Target, an Sm domain-containing protein from Entamoeba: MSKLSWHATASLLEDVDWPFYVVVTYGHGYQYFSGILRTFDKYGNISLSDCQEHIYFNGFQAHKPLGKVLTVFGDSVAMCGRYDKTKSKNIPEKPFAELEREYKKSVTF

Starting nanobody, numbered sequentially rather than by an antibody scheme: EVQLVESGGGLVQTGDSLRLSCAASGSLDGVLEQAWFRQAPGKQRELVARVKFAGGTYYADFAKVRFTISRDTAKQTVYLQMSSLRPEDTAVYYCAVKTIFGQYWGQGTQVTVSS

The two are predicted to dock like this:
């Protein structure tokens, strides 16, 4: 996996204090977070407040509040951008623990 | 909703080259990975190659030298260039896309390599 190298920090200035998502790599998988973009630096490190973790699996979605500011190292960011909750509005909800168990049992990429 | 359509398969001879295409329809917001898998009769589906959003590519050992994955984001199309084909490459080849919202598969395209 290539690291997120220089990200155009000027474009991130427009995103401060707006809903933002970040996809973070870990091991062989991804974690998905949304929140409000609060800070960023030239290395791509970012912080989000009002965060939720997301799971999208098998035609369902689930969300879990984090209850704290999330800080993400730029090296672990696979993708990020403006968060638009309407893009998932037609995906039915499941309880987070239930969908998480289903996801962890599955064979995926 | 994303639909994937593979094309370019067929019957070829040992040593031939073949280029598979996978065209996507619908919105591809949040594409994280695009990949090719294959499944030979009686075998489990196996990874051939993948490309990540940032451009990193990964190949199965059997594909490292002979196959190349590439993409054309403007056309929403992923390619698999296969060269020096062998009978053991005979399989149904499947395109796959992982997005933020889900994982999608095409219906597959048959590649048959005669000796």
């Amino acid at each position: 996996m290539s690291k997120l190298s220089w990200h155009a920090t000027a474009s991130l200035l427009e995103d401060v204090d707006w809903p933002f998502y970040v996809v973070v790599t870990y091991g062989h998988g991804y974690q998905y977070f949304s929140g409000i973009l609060r800070t960023f630096d030239k290395y791509g490190n970012i912080s989000l407040s009002d965060c939720q973790e997301h799971i999208y699996f098998n035609g369902f979605q689930a969300h879990k509040p984090l209850g704290k500011v999330l800080t993400v190292f730029g090296d672990s960011v696979a993708m990020c951008g403006r968060y638009d909750k309407t893009k998932s509005k037609n995906i039915p909800e499941k309880p987070f623990a239930e969908l998480e168990r289903e996801y962890k049992k599955s064979v995926t990429f | 909703e994303v639909q994937l359509v593979e094309s370019g398969g067929g019957l070829v001879q040992t040593g031939d080259s073949l280029r598979l295409s996978c065209a996507a329809s619908g919105s591809l917001d949040g594409v994280l990975e695009q990949a090719w898998f294959r499944q030979a009769p009686g075998k489990q589906r196996e990874l051939v190659a993948r490309v990540k959003f940032a451009g990193g590519t990964y190949y199965a050992d059997f594909a490292k030298v002979r196959f190349t994955i590439s993409r054309d984001t403007a056309k929403q199309t992923v390619y698999l260039q296969m060269s020096s084909l062998r009978p053991e490459d005979t399989a149904v080849y499947y395109c796959a896309v992982k997005t933020i919202f889900g994982q999608y598969w095409g219906q597959g395209t048959q590649v048959t390599v005669s000796s």

The site centered on target strand residues Tyr21, Val23, Tyr30, Tyr32, Tyr56 and Met79, with helical Lys87 and Ser88 and loop residues Ile91 and Phe109. All structures and binding effects were computed, and none was tested experimentally. Mutations always refer to the binder, and the starting nanobody served as the initial lead.

The first variant combined p.Glu33Asn, p.Phe53Leu, p.Gly56Ala and p.Ile100Glu. Glu33 had hydrogen-bonded to target Tyr30, Phe53 had met target Met79, and Ile100 in CDR3 had nestled among target Tyr21, Val23, Tyr32, Tyr56 and Met79. Note: the set was expected to weaken the complex greatly. No reliable pose emerged. Burying a carboxylate in that hydrophobic cluster was a plausible cost.

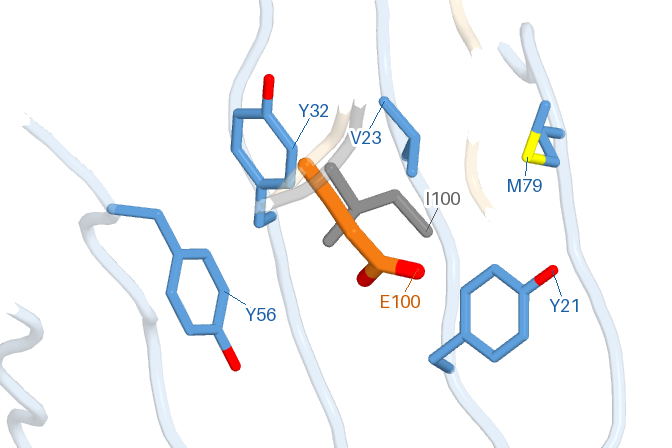
p.Ile100Glu laid onto the earlier pose by target Tyr21, Val23, Tyr32, Tyr56 and Met79, with the old side chain gray, the new orange and target residues blue. In every panel, a dashed line is a polar contact in that particular model; the text counts only contacts that most of the models share.

Next came p.Lys52Arg, p.Tyr58Phe and p.Ile100Leu. Besides Ile100, only Lys52 had reached the target, grazing its Tyr30. In this variant, predicted binding was far weaker than in the current lead. Its placement was uncertain. Leucine is hydrophobic but branches differently from isoleucine, so shape may have mattered.

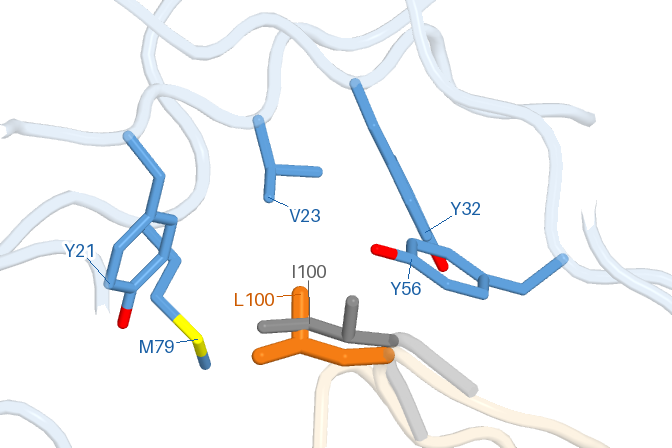
p.Ile100Leu with target Tyr21, Val23, Tyr32, Tyr56 and Met79.

Consider p.Asp29Arg, p.Lys98Asn, p.Thr99Glu and p.Ile100Leu. Asp29 had formed a salt bridge with target Lys87, and Lys98 had lain against target Tyr30 and Phe109. Predicted affinity dropped sharply. The model found no dependable arrangement. Arginine might have repelled target Lys87, while asparagine lacked lysine's long aliphatic stem.

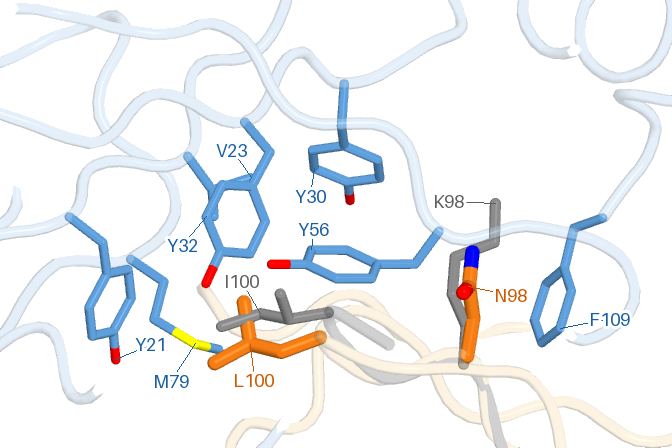
p.Ile100Leu and p.Lys98Asn with target residues including Tyr30, Tyr32 and Phe109.

Another variant carried p.Asp29Thr, p.Ala35Gly and p.Thr99Lys. Asp29 had supplied the salt bridge, Ala35 had touched target Phe109, and Thr99 had brushed target Tyr32. Note: these were expected to weaken the complex. The pose was unresolved, but losing a charge pair and a contacting methyl group could both have contributed.

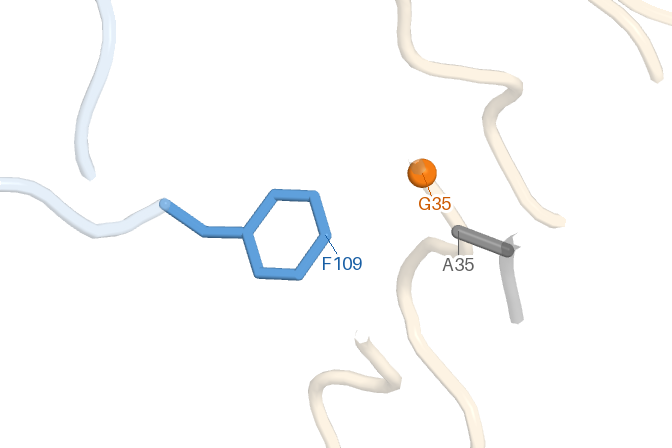
p.Ala35Gly with target Phe109.

p.Leu32Met, p.Glu33Gln, p.Phe53Leu and p.Ile100Phe altered four contacting residues, including Leu32 in CDR1, which had rested on target Val23, Tyr30, Tyr32 and Met79. In this variant, modeled binding was much weaker. No trustworthy pose resulted. Reshaping three hydrophobic side chains around target Met79 perhaps spoiled their fit.

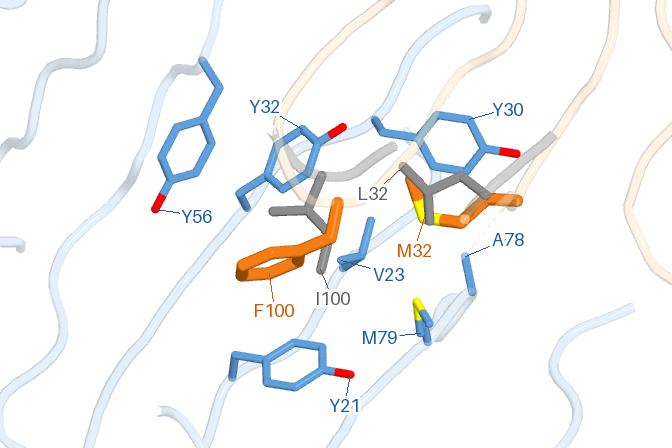
p.Ile100Phe and p.Leu32Met with target residues including Val23, Tyr32 and Met79.

Consider p.Ala54Ser, p.Phe101Tyr, p.Gly102Tyr and p.Gln103Glu. Phe101 had contacted target Tyr56, Lys87, Ser88 and Ile91, and Gln103 target Phe109; the other two had no steady partner. Predicted affinity rose, and all four were carried forward in the new lead. Tyr101 kept the ring contacts and hydrogen-bonded to target Tyr32, while Tyr102 reached target Ile91. Glu103 added contact with target Phe57 and a hydrogen bond to the target's Asn58 backbone. Ser54 made no stable contact, and Lys98 left target Tyr30. The broader CDR3 footprint probably helped, though no mutation was isolated.

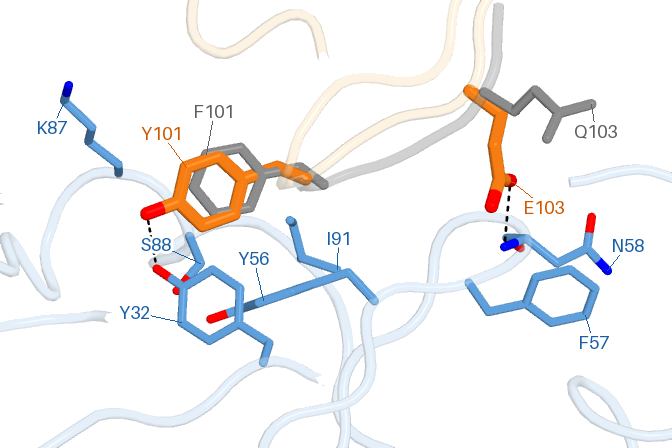
p.Phe101Tyr and p.Gln103Glu with target residues including Tyr32, Tyr56, Phe57 and Asn58.

p.Ala35Tyr and p.Phe53Leu replaced residues that had touched target Phe109 and Met79, respectively. Note: the pair was expected to weaken the complex. The binder shifted, leaving Tyr35 without a steady partner and Leu53 only skimming the target. Despite new hydrogen bonds to target Tyr30 and His28, the Asp29 salt bridge broke, and Glu33 and Ala96 left target Phe109. Tyrosine may have been too bulky for alanine's place.

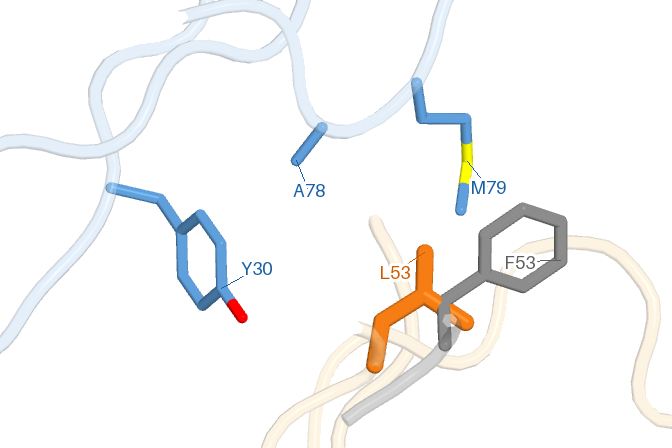
p.Phe53Leu with target Tyr30, Ala78 and Met79.

Then came p.Leu32Ile, p.Lys98Ile and p.Tyr101Phe. In the current lead, Leu32 had met target Val23, Tyr30 and Met79, Lys98 had hydrogen-bonded to the target's Tyr56 backbone, and Tyr101 to target Tyr32. In this variant, predicted binding was weaker. The binder docked differently, with Ile32 trading target Tyr30 for Ala78, Ile98 on target Tyr30, and Phe101 trading target Ile91 for Tyr21. Removing two hydrogen-bonding groups may have loosened the original placement.

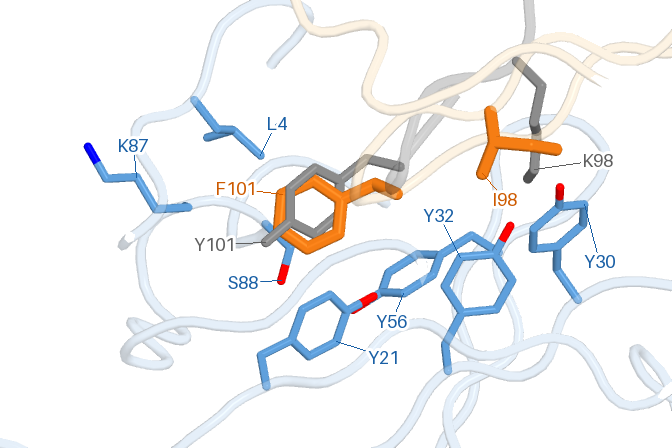
p.Tyr101Phe and p.Lys98Ile with target residues including Tyr21, Tyr30 and Tyr56.

Consider p.Val97Met, p.Lys98Met, p.Ile100Trp and p.Glu103Phe, all in CDR3. Val97 had grazed target Phe109, Ile100 had occupied the hydrophobic cluster, and Lys98 and Glu103 had bonded to target backbone. Predicted affinity fell steeply. No credible pose was obtained. The replacements could not preserve those side-chain hydrogen bonds, and tryptophan possibly crowded the cluster.

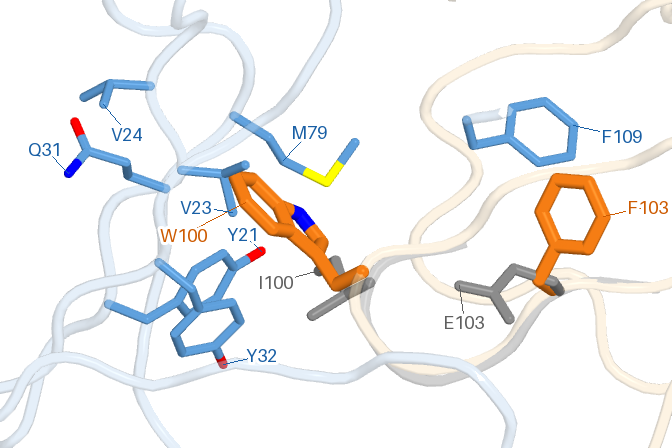
p.Ile100Trp and p.Glu103Phe laid onto the earlier pose, with target residues including Tyr21, Tyr32 and Phe109.

p.Glu33Leu and p.Lys98Thr changed two residues flanking target Phe109, which had hydrogen-bonded to target Tyr30 and the target's Tyr56 backbone, respectively. Note: the pair was expected to weaken the complex severely. Docking was indeterminate. Leucine's side chain cannot hydrogen-bond, and threonine was probably too short to substitute for lysine.

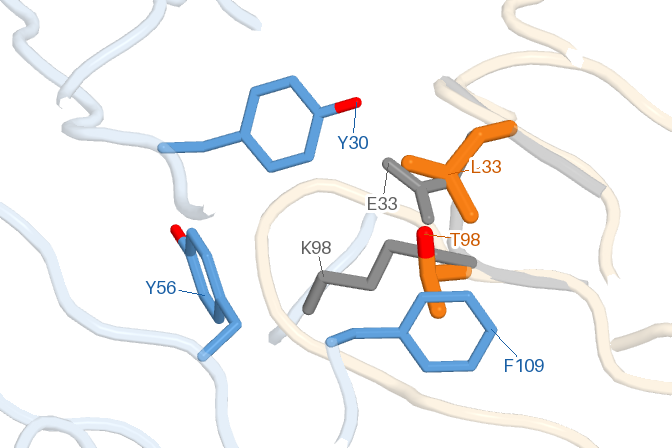
p.Lys98Thr and p.Glu33Leu laid onto the earlier pose, with target Tyr30, Tyr56 and Phe109.

p.Phe53Ile, p.Lys98Val and p.Ile100Trp revisited the contacts with target Met79, the target's Tyr56 backbone and the hydrophobic cluster. In this variant, computed binding was far weaker. The binder moved, losing its salt bridge and some contact with target Phe109. Ile53 had no stable partner, and Val98 met target Tyr30. Trp100 gained a backbone hydrogen bond to target Tyr21 but left target Val23, Tyr32 and Tyr56, suggesting that it did not fit isoleucine's space.

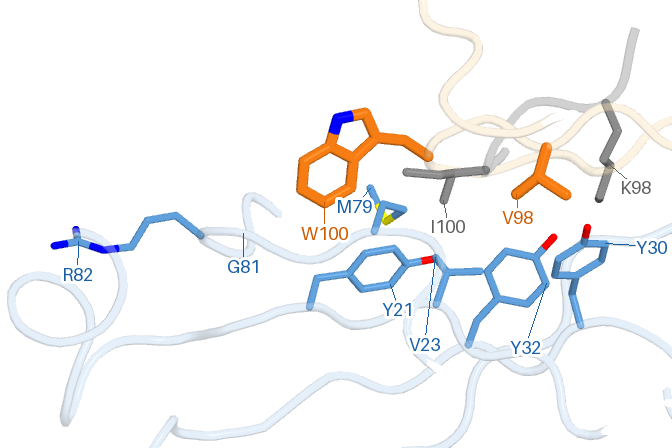
p.Ile100Trp and p.Lys98Val with target residues including Tyr21, Tyr30 and Met79.

Consider p.Leu32Val, p.Ala96Phe, p.Lys98Met and p.Glu103Met. Leu32 had lain on the target's strands, and the other three against target Phe109. Predicted affinity was greatly lowered. The model settled on no clear pose. Phenylalanine might have crowded target Phe109, and the methionines lacked the polar tips that had bonded to target backbone.

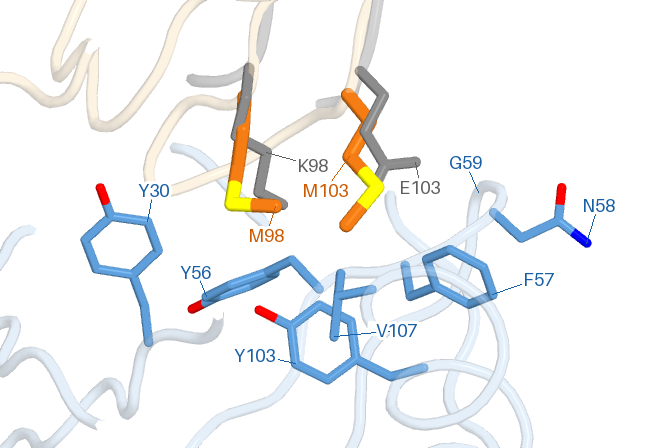
p.Glu103Met and p.Lys98Met with target residues including Tyr56, Phe57 and Asn58.

p.Leu32Val was also paired with p.Tyr101Trp. Leu32 had reached target Val23, Tyr30 and Met79, while Tyr101 had sat among target Tyr56, Lys87, Ser88 and Ile91. Note: the pair was expected to weaken the complex substantially. Placement was again unreliable. Valine may have been too short, tryptophan too wide, or both.

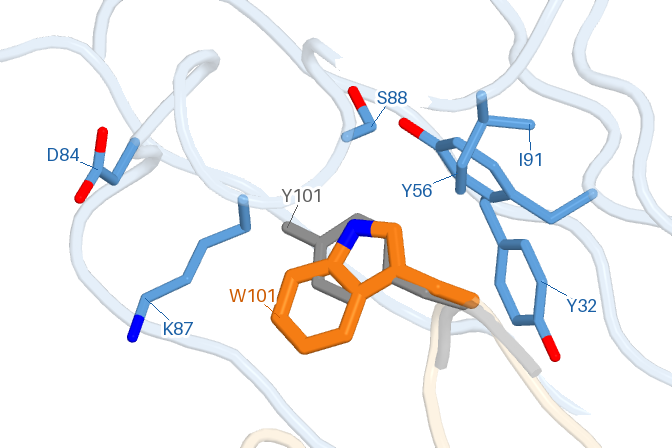
p.Tyr101Trp with target residues including Tyr32, Tyr56, Lys87 and Ile91.

The next variant held p.Arg50Gln, p.Phe53Ser, p.Lys98Arg and p.Tyr102Phe. Arg50 had skimmed target His28, Thr108 and Phe109, and the others had contacted target Met79, Tyr56 and Ile91, respectively. In this variant, predicted binding was weaker. Gln50 made no steady contact, Ser53 hydrogen-bonded to the target's Ala78 backbone, and Phe102 stayed on target Ile91. Arg98 met target Tyr30 instead of Tyr56 and Phe109, while Glu103 lost target Phe57 and Asn58. Keeping the positive charge was apparently not enough to hold CDR3's contacts.

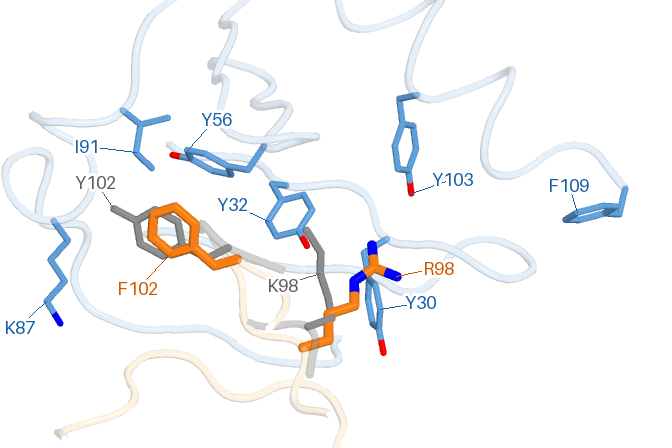
p.Lys98Arg and p.Tyr102Phe with target residues including Tyr30, Tyr56 and Ile91.

Consider p.Gly30Phe, p.Glu33Asp and p.Thr99Ala. Gly30 had grazed target Met79, Glu33 had hydrogen-bonded to target Tyr30, and Thr99 had no steady partner. Predicted affinity was raised, and all three entered the current lead. Phe30 lay against target Met79 and Lys87, Asp33 kept the hydrogen bond and also nestled against target Tyr30, and Ala99 remained unengaged. In CDR2, Arg50, Lys52 and the Phe53 backbone gained hydrogen bonds to target Thr108, His28 and Tyr30, respectively. The new ring and shorter acid perhaps seated both loops better, outweighing the loss of the Asp29 salt bridge and of Leu32's contact with target Met79.

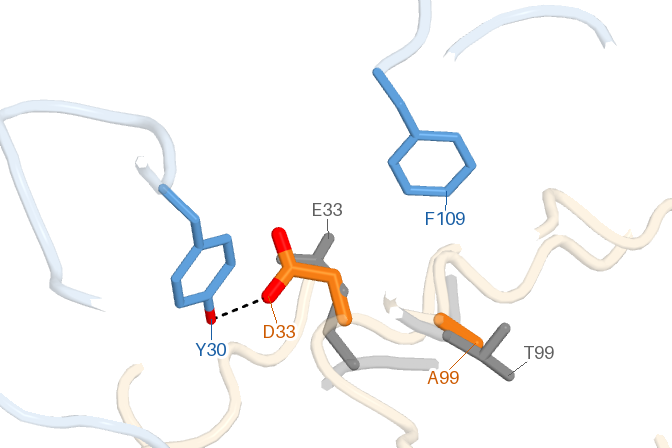
p.Glu33Asp and p.Thr99Ala with target Tyr30 and Phe109.

Then came p.Leu32Phe, p.Asp33Glu, p.Tyr101Leu and p.Glu103Gly. Leu32 and Asp33 had engaged target Tyr30, Tyr101 had lain between target Tyr56 and Lys87, and Glu103 had held target Phe57 and Asn58. Note: these were expected to weaken the complex greatly. No dependable pose was found. Glu33 had been tolerated earlier, so the reshaped hydrophobic contacts and the missing side chain at 103 seemed likelier causes.

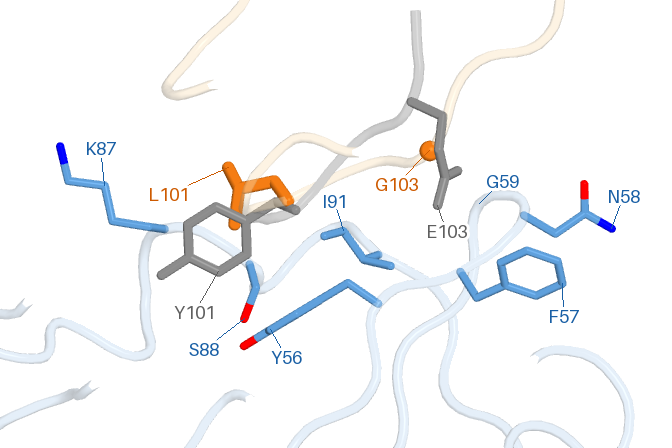
p.Tyr101Leu and p.Glu103Gly with target residues including Tyr56, Phe57, Asn58 and Lys87.

p.Phe53Val and p.Val97Ile were tried together. Phe53 had contacted target Tyr30, Ala78 and Met79, and Val97 had brushed target Phe109. In this variant, predicted binding was stronger than in the current lead, and both were kept. Val53 touched only target Ala78, Ile97 still just brushed target Phe109, and Leu32 regained target Met79. Phe37 lost target Thr108, and Glu103 its hydrogen bond to target Asn58. These contacts did not clearly explain the gain, especially as other small residues at 53 had appeared in weaker variants.

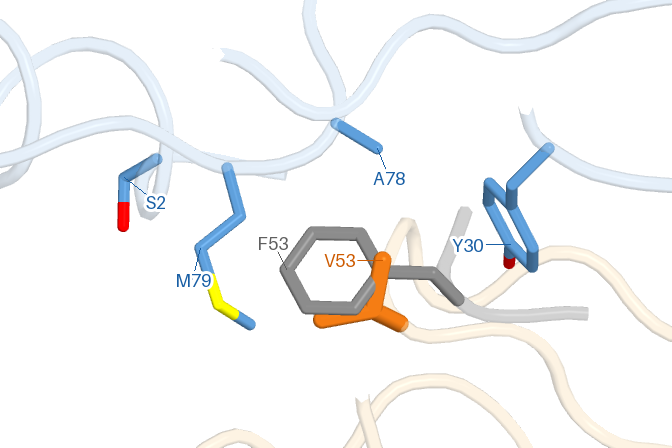
p.Phe53Val with target Ser2, Tyr30, Ala78 and Met79.

That variant was the overall best, predicted to bind far better than the start, with a moderately confident interface: EVQLVESGGGLVQTGDSLRLSCAASGSLDFVLDQAWFRQAPGKQRELVARVKVSGGTYYADFAKVRFTISRDTAKQTVYLQMSSLRPEDTAVYYCAIKAIYYEYWGQGTQVTVSS

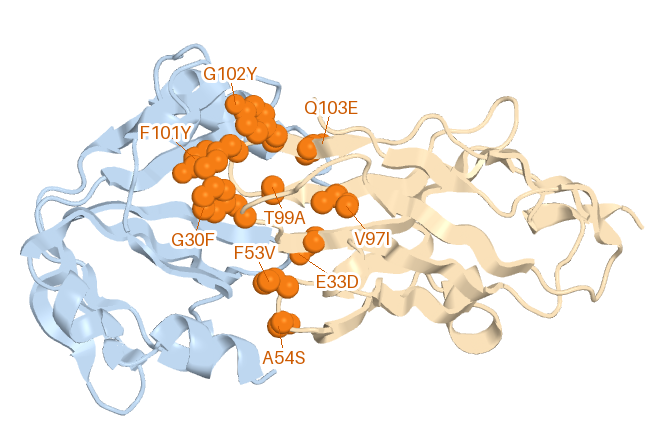
The final complex, with the target pale blue, the binder pale orange and side chains differing from the start as orange spheres.

The predictions favored a close hydrophobic fit to the target's strands. Binder Ile100 and Leu32 carried that contact around target Val23, Tyr32 and Met79, supported by an aromatic ring at binder position 30 and valine at 53. Tyrosines at binder positions 101 and 102 covered target Tyr56, Lys87, Ser88 and Ile91. Target Phe109 was best accommodated by small alanines at binder positions 35 and 96, alongside Phe37, Lys98 and Glu103. A short acid at binder position 33 hydrogen-bonded to target Tyr30, with binder Arg50 and Lys52 bonding to target backbone. The salt bridge to target Lys87 appeared dispensable.

The predictions argued against replacing binder Ile100, Leu32 or Lys98, even conservatively, against bulk at 35 or 96, and against tryptophan or leucine at 101. Because every variant combined mutations, these remained inferences about individual positions.